A minibinder for a Flavobacteriales cAMP-binding domain

The binder covers a patch of aromatic side chains on the target's helices, with charged residues at its rim, and extends over nearby strands and loops. The target is a Flavobacteriales cAMP-binding domain, of the kind found in CRP and in regulatory subunits of cAMP-dependent protein kinases.

Target sequence: MQTLNFLNSPLITHNFSNEEKEHISTYFTFEKHPKKATLLHGGKICKNLYFVNKGCLHLYFIDQNGTQRTTQFALENWWLTDFLNFPLQTTTEFYIDTVERSEVLRITTDQYNQLLSDHPHLEPYFRKTFEIGYGAALQRIKYMQSYTKEEMYLYFAEAFPHFVNRVPQYLLASFLGLTPEYLSELKKKNIS

Starting binder, 63 residues in four helices: MKELIEEIYKLSSEGEDSERLREKIRELKKGKKETVTKLYFAYLFLGGNPDLVYIIQEVLKER

The predicted pose of the binder on its target:
Amino acid sequence: MQTLNFLNSPLITHNFSNEEKEHISTYFTFEKHPKKATLLHGGKICKNLYFVNKGCLHLYFIDQNGTQRTTQFALENWWLTDFLNFPLQTTTEFYIDTVERSEVLRITTDQYNQLLSDHPHLEPYFRKTFEIGYGAALQRIKYMQSYTKEEMYLYFAEAFPHFVNRVPQYLLASFLGLTPEYLSELKKKNIS
Amino acid sequence: MKELIEEIYKLSSEGEDSERLREKIRELKKGKKETVTKLYFAYLFLGGNPDLVYIIQEVLKER
């Protein structure tokens, strides 16, 4: 059975026994997905929460012109869903696709609620993790309103170059609000 | 400095021992604290490892 990597988080202060870890694992489904697989489909009920064991996911919507707009990536150890609709099991506007071949843990809303009822020492971990996620969304809004697109690219190329080189350029461009052509120009200028 | 950022990325992706990750972030902080702050916000924005975000917060609070 695949390891529950999130149980190694420093945000978890409770010492779970091996028996407890095995019981926790029964709430999750391990899945392997190829590149460009859709895990959440707009217009459908949002009832799954994903954890990235390996790979990369992205959350996006389709705008009025039919253009995919990436709002968030999720690399290893990140949780991803439509957090407004997941708890309520209501219809989402968002999509989640794999950016590359990925391995995920999936849990439904009902399984998630049962997990926390049966293993309440996990409550602080999920609370803190989702607080970080919410903070990330607010910081993204602030950053996008504070910097030019070029400044944002240069910031990420310096601070997180592996990500900039890992993700397909058209998705990075979508996330930054650039055209792929302009992003290519920025990369050429920054190489030297 | 780039080597250290690469090591932090690898440790974060692999779900390695949090203490090794703290040590690398402390090393980065000694070199250039501004770089740690940039790393923190980059991971926060890009949906990187929330454990890393937490560890960076802890290290930045140290004397």
């Amino acid at each position: 059975m695949q390891t529950l990597n999130f149980l190694n988080s420093p945000l978890i202060t409770h010492n779970f026994s091996n028996e407890e870890k095995e019981h926790i694992s029964t709430y999750f489904t391990f899945e392997k997905h190829p590149k460009k697989a859709t895990l959440l489909h707009g217009g459908k009920i949002c009832k799954n929460l994903y954890f990235v064991n390996k790979g990369c996911l992205h959350l996006y919507f389709i705008d009025q012109n039919g253009t995919q707009r990436t709002t968030q990536f999720a690399l290893e150890n990140w949780w991803l869903t439509d957090f407004l609709n997941f708890p309520l099991q209501t219809t989402t506007e968002f999509y989640i696709d794999t950016v590359e071949r990925s391995e995920v843990l999936r849990i439904t809303t009902d399984q998630y609620n049962q997990l926390l009822s049966d293993h309440p020492h996990l409550e602080p971990y999920f609370r803190k993790t989702f607080e970080i996620g919410y903070g990330a969304a607010l910081q993204r809004i602030k950053y996008m309103q504070s910097y030019t697109k070029e400044e944002m690219y240069l910031y990420f190329a310096e601070a997180f170059p592996h990500f900039v080189n890992r993700v397909p350029q058209y998705l990075l461009a979508s996330f930054l609000g650039l055209t792929p052509e302009y992003l290519s120009e920025l990369k050429k200028k920054n190489i030297s | 400095m780039k080597e250290l950022i690469e090591e932090i990325y690898k440790l974060s992706s692999e779900g390695e021992d949090s203490e090794r990750l703290r040590e690398k972030i402390r090393e980065l902080k000694k070199g250039k604290k501004e770089t740690v702050t940039k790393l923190y916000f980059a991971y926060l924005f890009l949906g990187g490892n929330p454990d890393l975000v937490y560890i960076i917060q802890e290290v930045l609070k140290e004397r």

Nothing here is measured: the structures are computed, and each effect on binding is a judgment drawn from how the predicted interface is rated. Each design is built on, and compared with, the best one so far, called the baseline.

What does Tyr9His + Leu46Glu do? Binder Tyr9, in helix 1, touches target Phe160 and His162 and hydrogen-bonds to Arg166, while Leu46, in helix 3, sits among the target's Phe156, Phe160, Phe163 and Phe175. Predicted affinity decreases, and the start remains the baseline. His9 finds no lasting contact, and Glu46 loses Phe175. Burying a charge among phenylalanines is probably costly, though either replacement could be responsible.

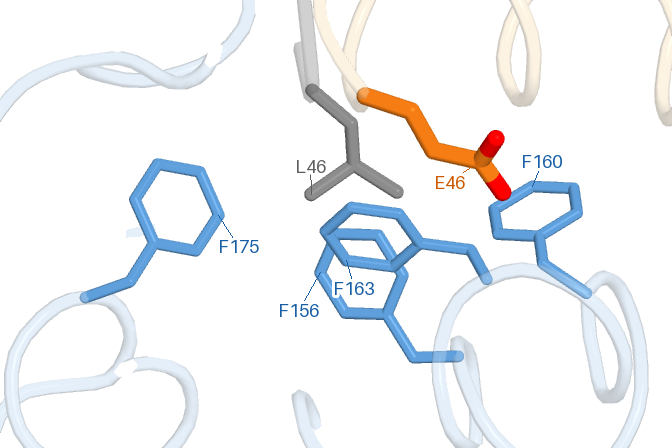
Leu46Glu, with the old side chain gray, the new one orange, and target Phe156, Phe160, Phe163 and Phe175 blue. Here and below, any dashes link polar atoms that lie close in one sampled model; the discussion ignores those that don't recur across predictions.

How does Leu39Val + Phe45His fare? In helix 3, Leu39 grazes target Ala159, and Phe45 lies against target Arg140, Tyr143 and Phe156. Predicted affinity is about the same, so the baseline stays. Val39 still grazes Ala159, and His45 keeps those three neighbors and adds Gln139, suggesting that a more polar ring can fit here.

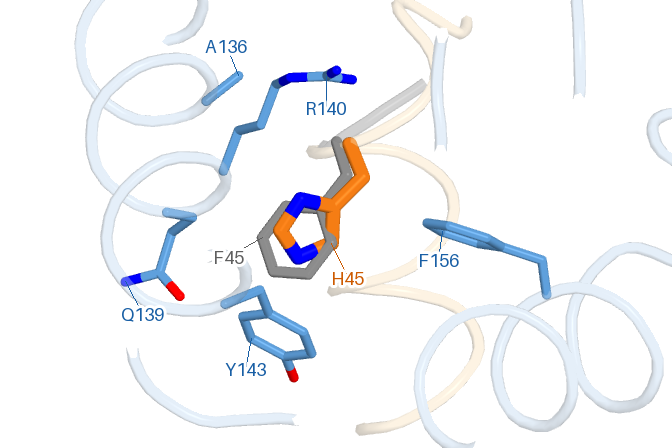
Phe45His with target Ala136, Gln139, Arg140, Tyr143 and Phe156.

What follows from Thr35Met, at a helix 3 position with no consistent target contact? The design is predicted to bind better and becomes the baseline. Met35 reaches target Glu158 and Ala159, and binder Phe45 picks up target Met152. The longer side chain probably extends the interface across a gap that threonine cannot span.

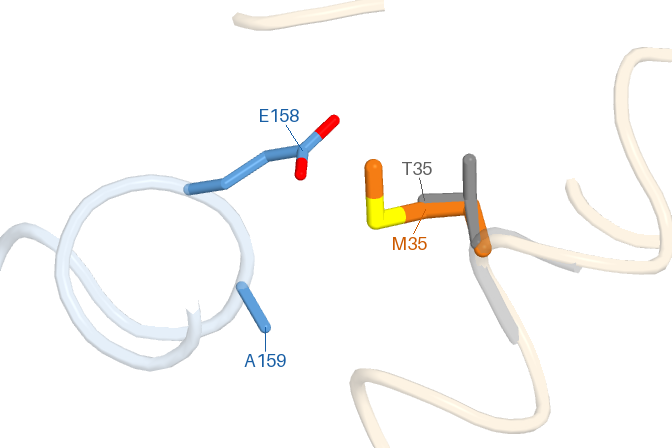
Thr35Met beside target Glu158 and Ala159.

What about Thr37Asn + Leu46Gln? Thr37, in helix 3, brushes target Tyr155, and Leu46 occupies the target's phenylalanine cluster. Predicted affinity is lower, and the pair is dropped. Asn37 has no stable contact. Gln46 still meets all four rings, but the backbone hydrogen bond from binder Gly47 to target Leu75 disappears. The cluster may disfavor even an uncharged polar group, although that effect is not isolated.

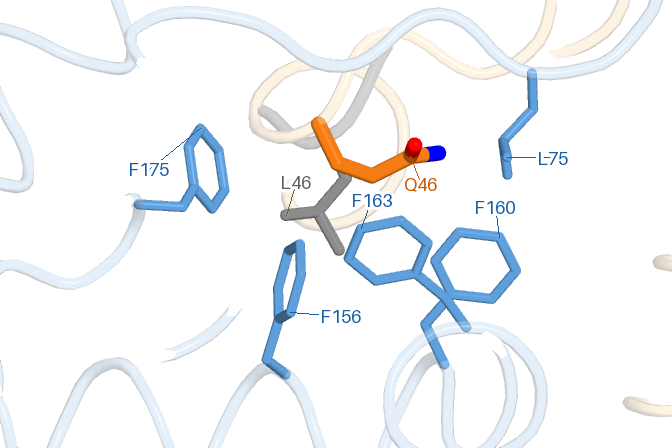
Leu46Gln with target Leu75, Phe156, Phe160, Phe163 and Phe175.

How does Gly47Ala + Pro50Thr compare? Gly47, in a binder loop, bonds to the backbone of target Leu75, and Pro50, in helix 4, rests on target Trp78, Thr129 and Ile132. This design is predicted to bind worse and is set aside. Those contacts survive, Ala47 adds Trp78, and Thr50 hydrogen-bonds to target Asn77. However, binder Ser13, Ser18 and Val53 each lose a contact, so the distinctive backbone geometry of glycine or proline may help position the helices.

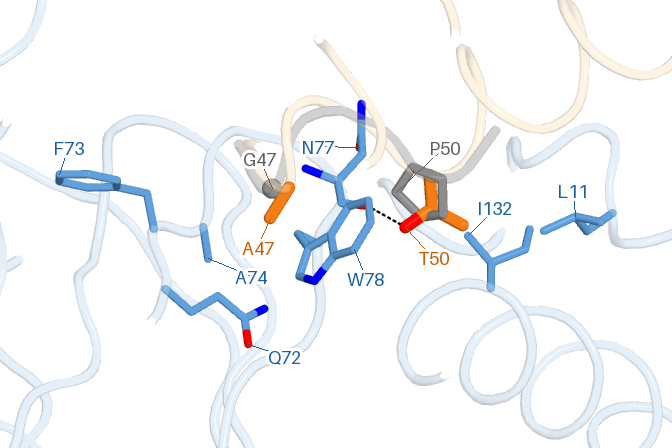
Gly47Ala + Pro50Thr with target residues including Asn77, Trp78 and Ile132.

What happens with Asn49Asp + Ile55Met? Binder loop residue Asn49 touches target Asn77, and Ile55, in helix 4, touches target Pro10. Predicted affinity decreases sharply, and neither is kept. Both retain their partners, and Asp49 gains a hydrogen bond to Asn77, but binder Ser12 and Ser13 lose theirs, and Ser18 leaves Pro10. The aspartate may compete with helix 1 for Asn77, though Met55 could also contribute.

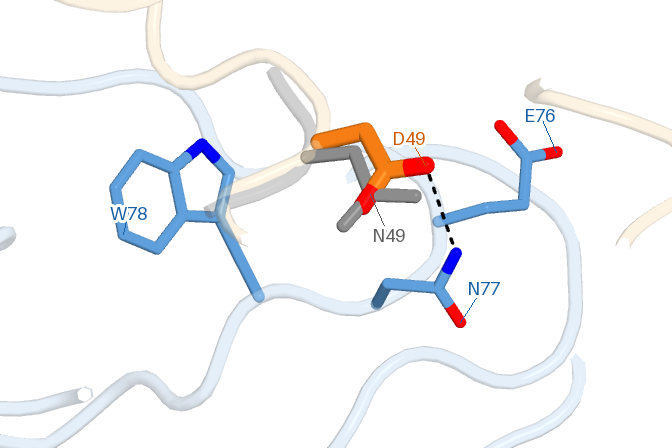
Asn49Asp beside target Glu76, Asn77 and Trp78.

What is the effect of Lys38Glu + Gly48Leu? Lys38, in helix 3, lies on target Tyr155 and forms a salt bridge with Glu158, while binder loop residue Gly48 skims target Leu75, Glu76 and Trp78. Predicted affinity is far lower, so the baseline stands. Glu38 hydrogen-bonds to Tyr155 and touches target Phe160, Leu48 meets target Leu75 and Phe163, and helix 1 contacts rearrange. The lost salt bridge and added bulk in the loop are both plausible causes.

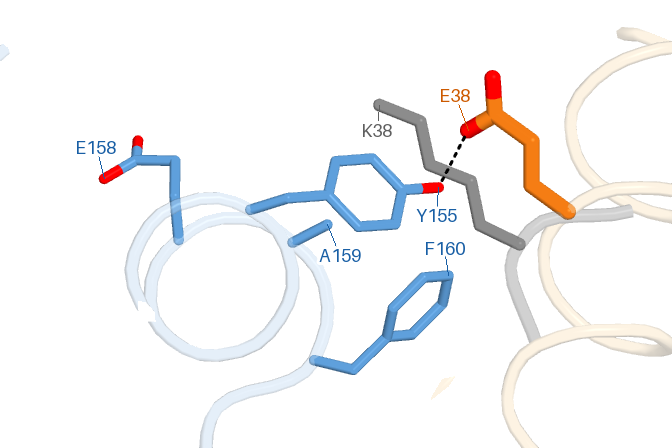
Lys38Glu with target Tyr155, Glu158, Ala159 and Phe160.

What does Phe45Val do? Binder Phe45 now contacts target Arg140, Tyr143, Met144, Met152, Phe156 and Phe175, with a backbone hydrogen bond to Arg140. Predicted affinity is essentially unchanged, and phenylalanine stays. Valine gives up both methionines, adds target Gln139 and keeps the rest. Together with the histidine design, this suggests that the site does not require a phenyl ring.

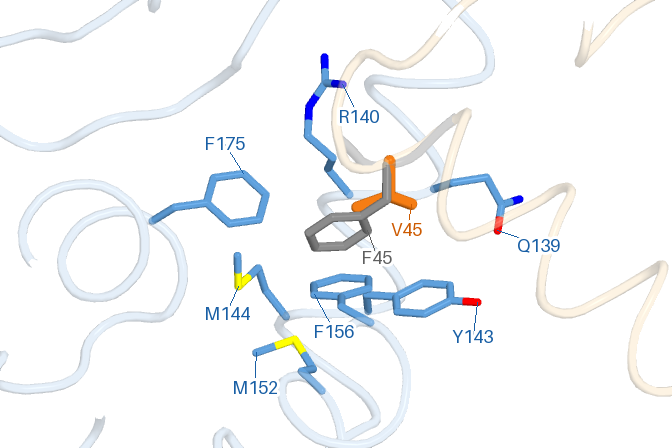
Phe45Val among target Gln139, Arg140, Tyr143, Met144, Met152, Phe156 and Phe175.

How does Tyr43Gln fare, given that this helix 3 tyrosine leans on target Phe160? It is predicted to bind worse and is discarded. Gln43 still touches Phe160, but binder Glu6 and Tyr9 lose contact with target His162. The cost may therefore be indirect, through a shift in how helix 1 sits.

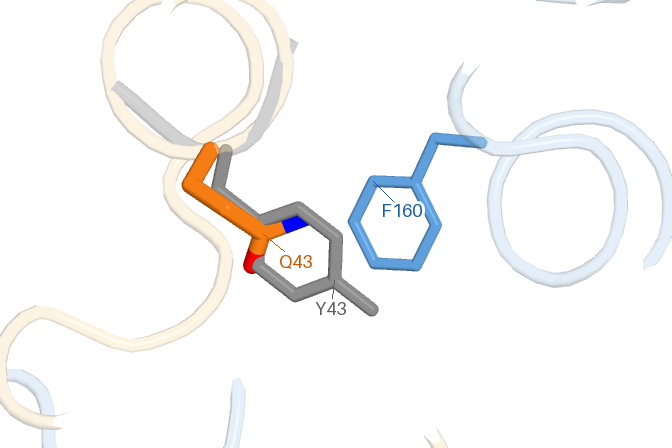
Tyr43Gln beside target Phe160.

What comes of Leu44Tyr, where the helix 3 leucine meets target Ala136 and Gln139? Predicted affinity decreases, so leucine remains. Tyr44 additionally reaches target Ile132 and Gly135, but the binder loop loses its bond to target Leu75 and its contact with Asn77. The larger ring probably nudges that loop away.

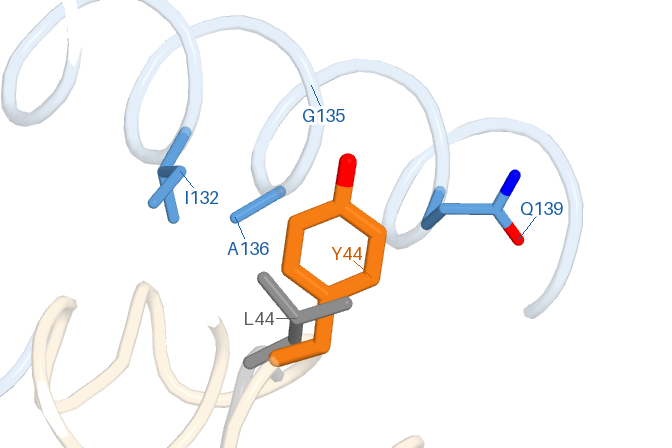
Leu44Tyr with target Ile132, Gly135, Ala136 and Gln139.

And Tyr43Thr, again replacing the tyrosine that touches target Phe160? Predicted affinity holds about level, and the baseline is retained. Thr43 makes no persistent target contact, so the Phe160 contact appears dispensable. Unlike glutamine, threonine leaves the helix 1 contacts intact, which may explain the difference.

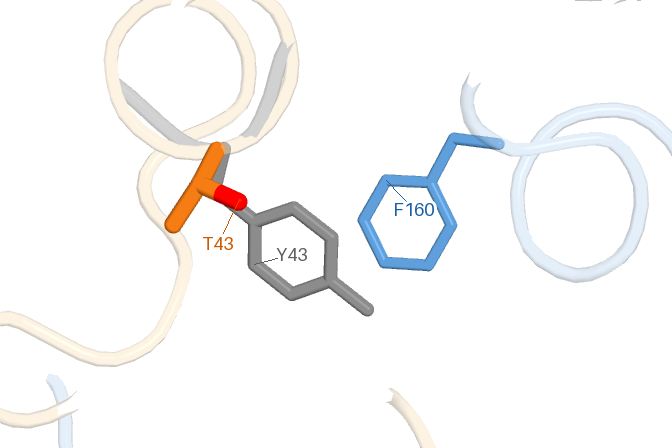
Tyr43Thr near target Phe160.

What happens when Lys38Val replaces the lysine that lies on target Tyr155 and pairs with Glu158? Predicted affinity is lower, and lysine stays. Val38 touches target Tyr155 and Ala159 and makes a backbone hydrogen bond to Tyr155, but cannot form the salt bridge. Binder Glu6, Ser13 and Phe41 also lose interactions. Both designs that alter position 38 are consistent with a useful positive charge there.

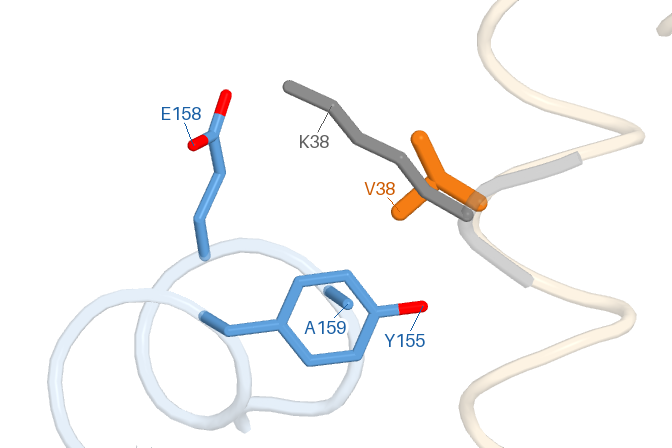
Lys38Val with target Tyr155, Glu158 and Ala159.

How does Ser18Pro + Leu46Val compare? Ser18, in helix 2, touches target Pro10, and Leu46 contacts the four clustered target phenylalanines. Predicted affinity increases, and both replacements join Met35 in the baseline. Pro18 stays on Pro10. Val46 loses Phe175 but gains a backbone hydrogen bond to target Gln72, and binder Glu14 gains one to target Asn5. Valine keeps the site nonpolar, unlike glutamate or glutamine, and proline may stiffen the start of its helix, but their contributions cannot be separated.

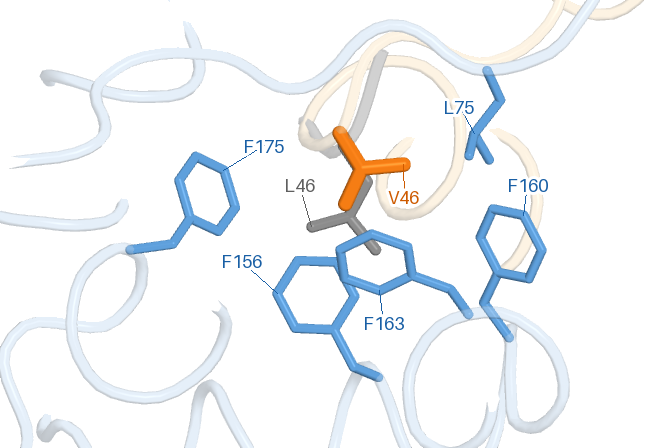
Leu46Val with target Leu75, Phe156, Phe160, Phe163 and Phe175.

What does Glu6Arg + Ser13Arg do in helix 1? Glu6 touches target His162, while Ser13 touches target Glu76 and makes a backbone hydrogen bond to Asn77. The design is predicted to bind better and becomes the baseline. Those contacts persist, Arg13 adds a salt bridge with Glu76, and binder Val46 reaches target Leu75. The new charge pair may outweigh repulsion from nearby target Arg166, though Arg6 could share the credit.

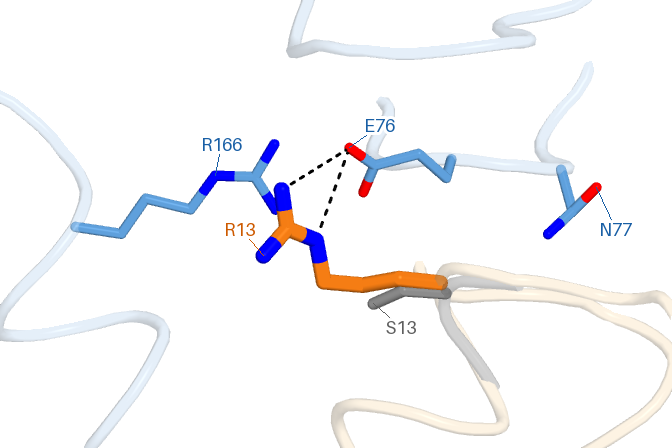
Ser13Arg with target Glu76, Asn77 and Arg166.

What follows from Phe41Met + Tyr43Ile? In helix 3, Phe41 lies against target Gln139, Tyr143 and Tyr155, and Tyr43 against target Phe160. Predicted affinity is much lower, and the pair is not kept. The new side chains keep the same partners, but binder Glu14, Leu44 and Val46 each lose a contact. Methionine may fit between the tyrosines less well than a flat ring, though the contacts do not settle which replacement matters or why the drop is so large.

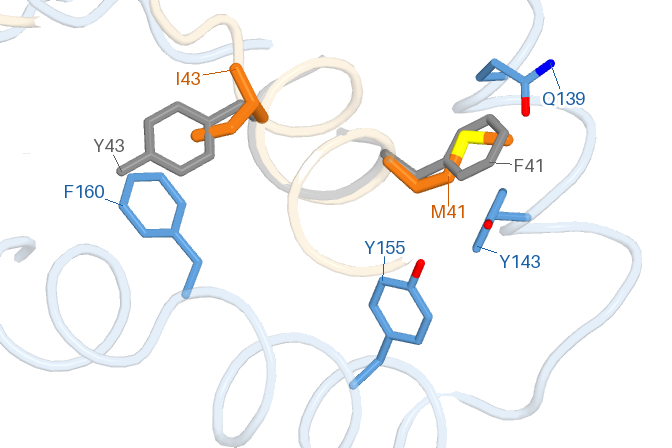
Phe41Met + Tyr43Ile with target Gln139, Tyr143, Tyr155 and Phe160.

The best design overall carries Glu6Arg + Ser13Arg + Ser18Pro + Thr35Met + Leu46Val. It is predicted to bind far better than the start, and its interface is modelled with confidence.

Final binder: MKELIREIYKLSREGEDPERLREKIRELKKGKKEMVTKLYFAYLFVGGNPDLVYIIQEVLKER

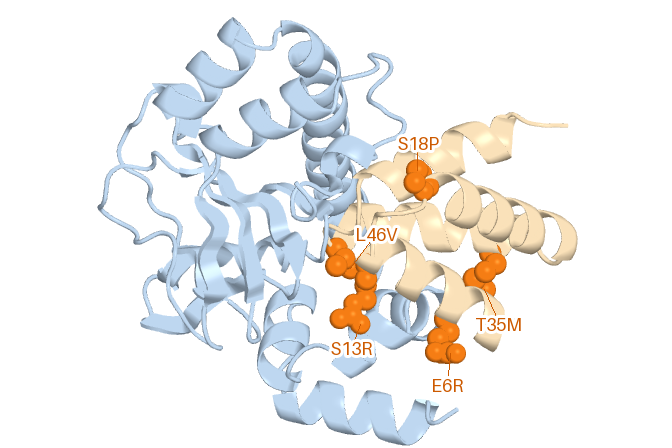
The final complex, with the target pale blue, the binder pale orange and side chains that differ from the start as orange spheres.

The predictions favor a binder whose helix 3 lays nonpolar side chains on the target's aromatic patch: phenylalanine at 41, alanine at 42, leucine rather than tyrosine at 44, and an aliphatic residue such as valine at 46. Position 45 accepts valine or histidine without evident gain, and position 43 tolerates threonine but not glutamine. At the rim, they favor a long methionine at 35 and a lysine at 38 facing target Glu158. Arginines at 6 and 13 are supported as a pair, as is proline at 18 with valine at 46.

They also favor preserving binder Tyr9 against target Phe160 and His162, the loop from Gly47 to Pro50 along target Leu75 to Trp78, and helix 4 over target Pro10. They argue against removing the positive charge at 38 and, on the evidence of paired replacements, against polar residues at 46 or extra bulk in the loop. A new local contact often fails to raise predicted affinity when existing hydrogen bonds are lost elsewhere.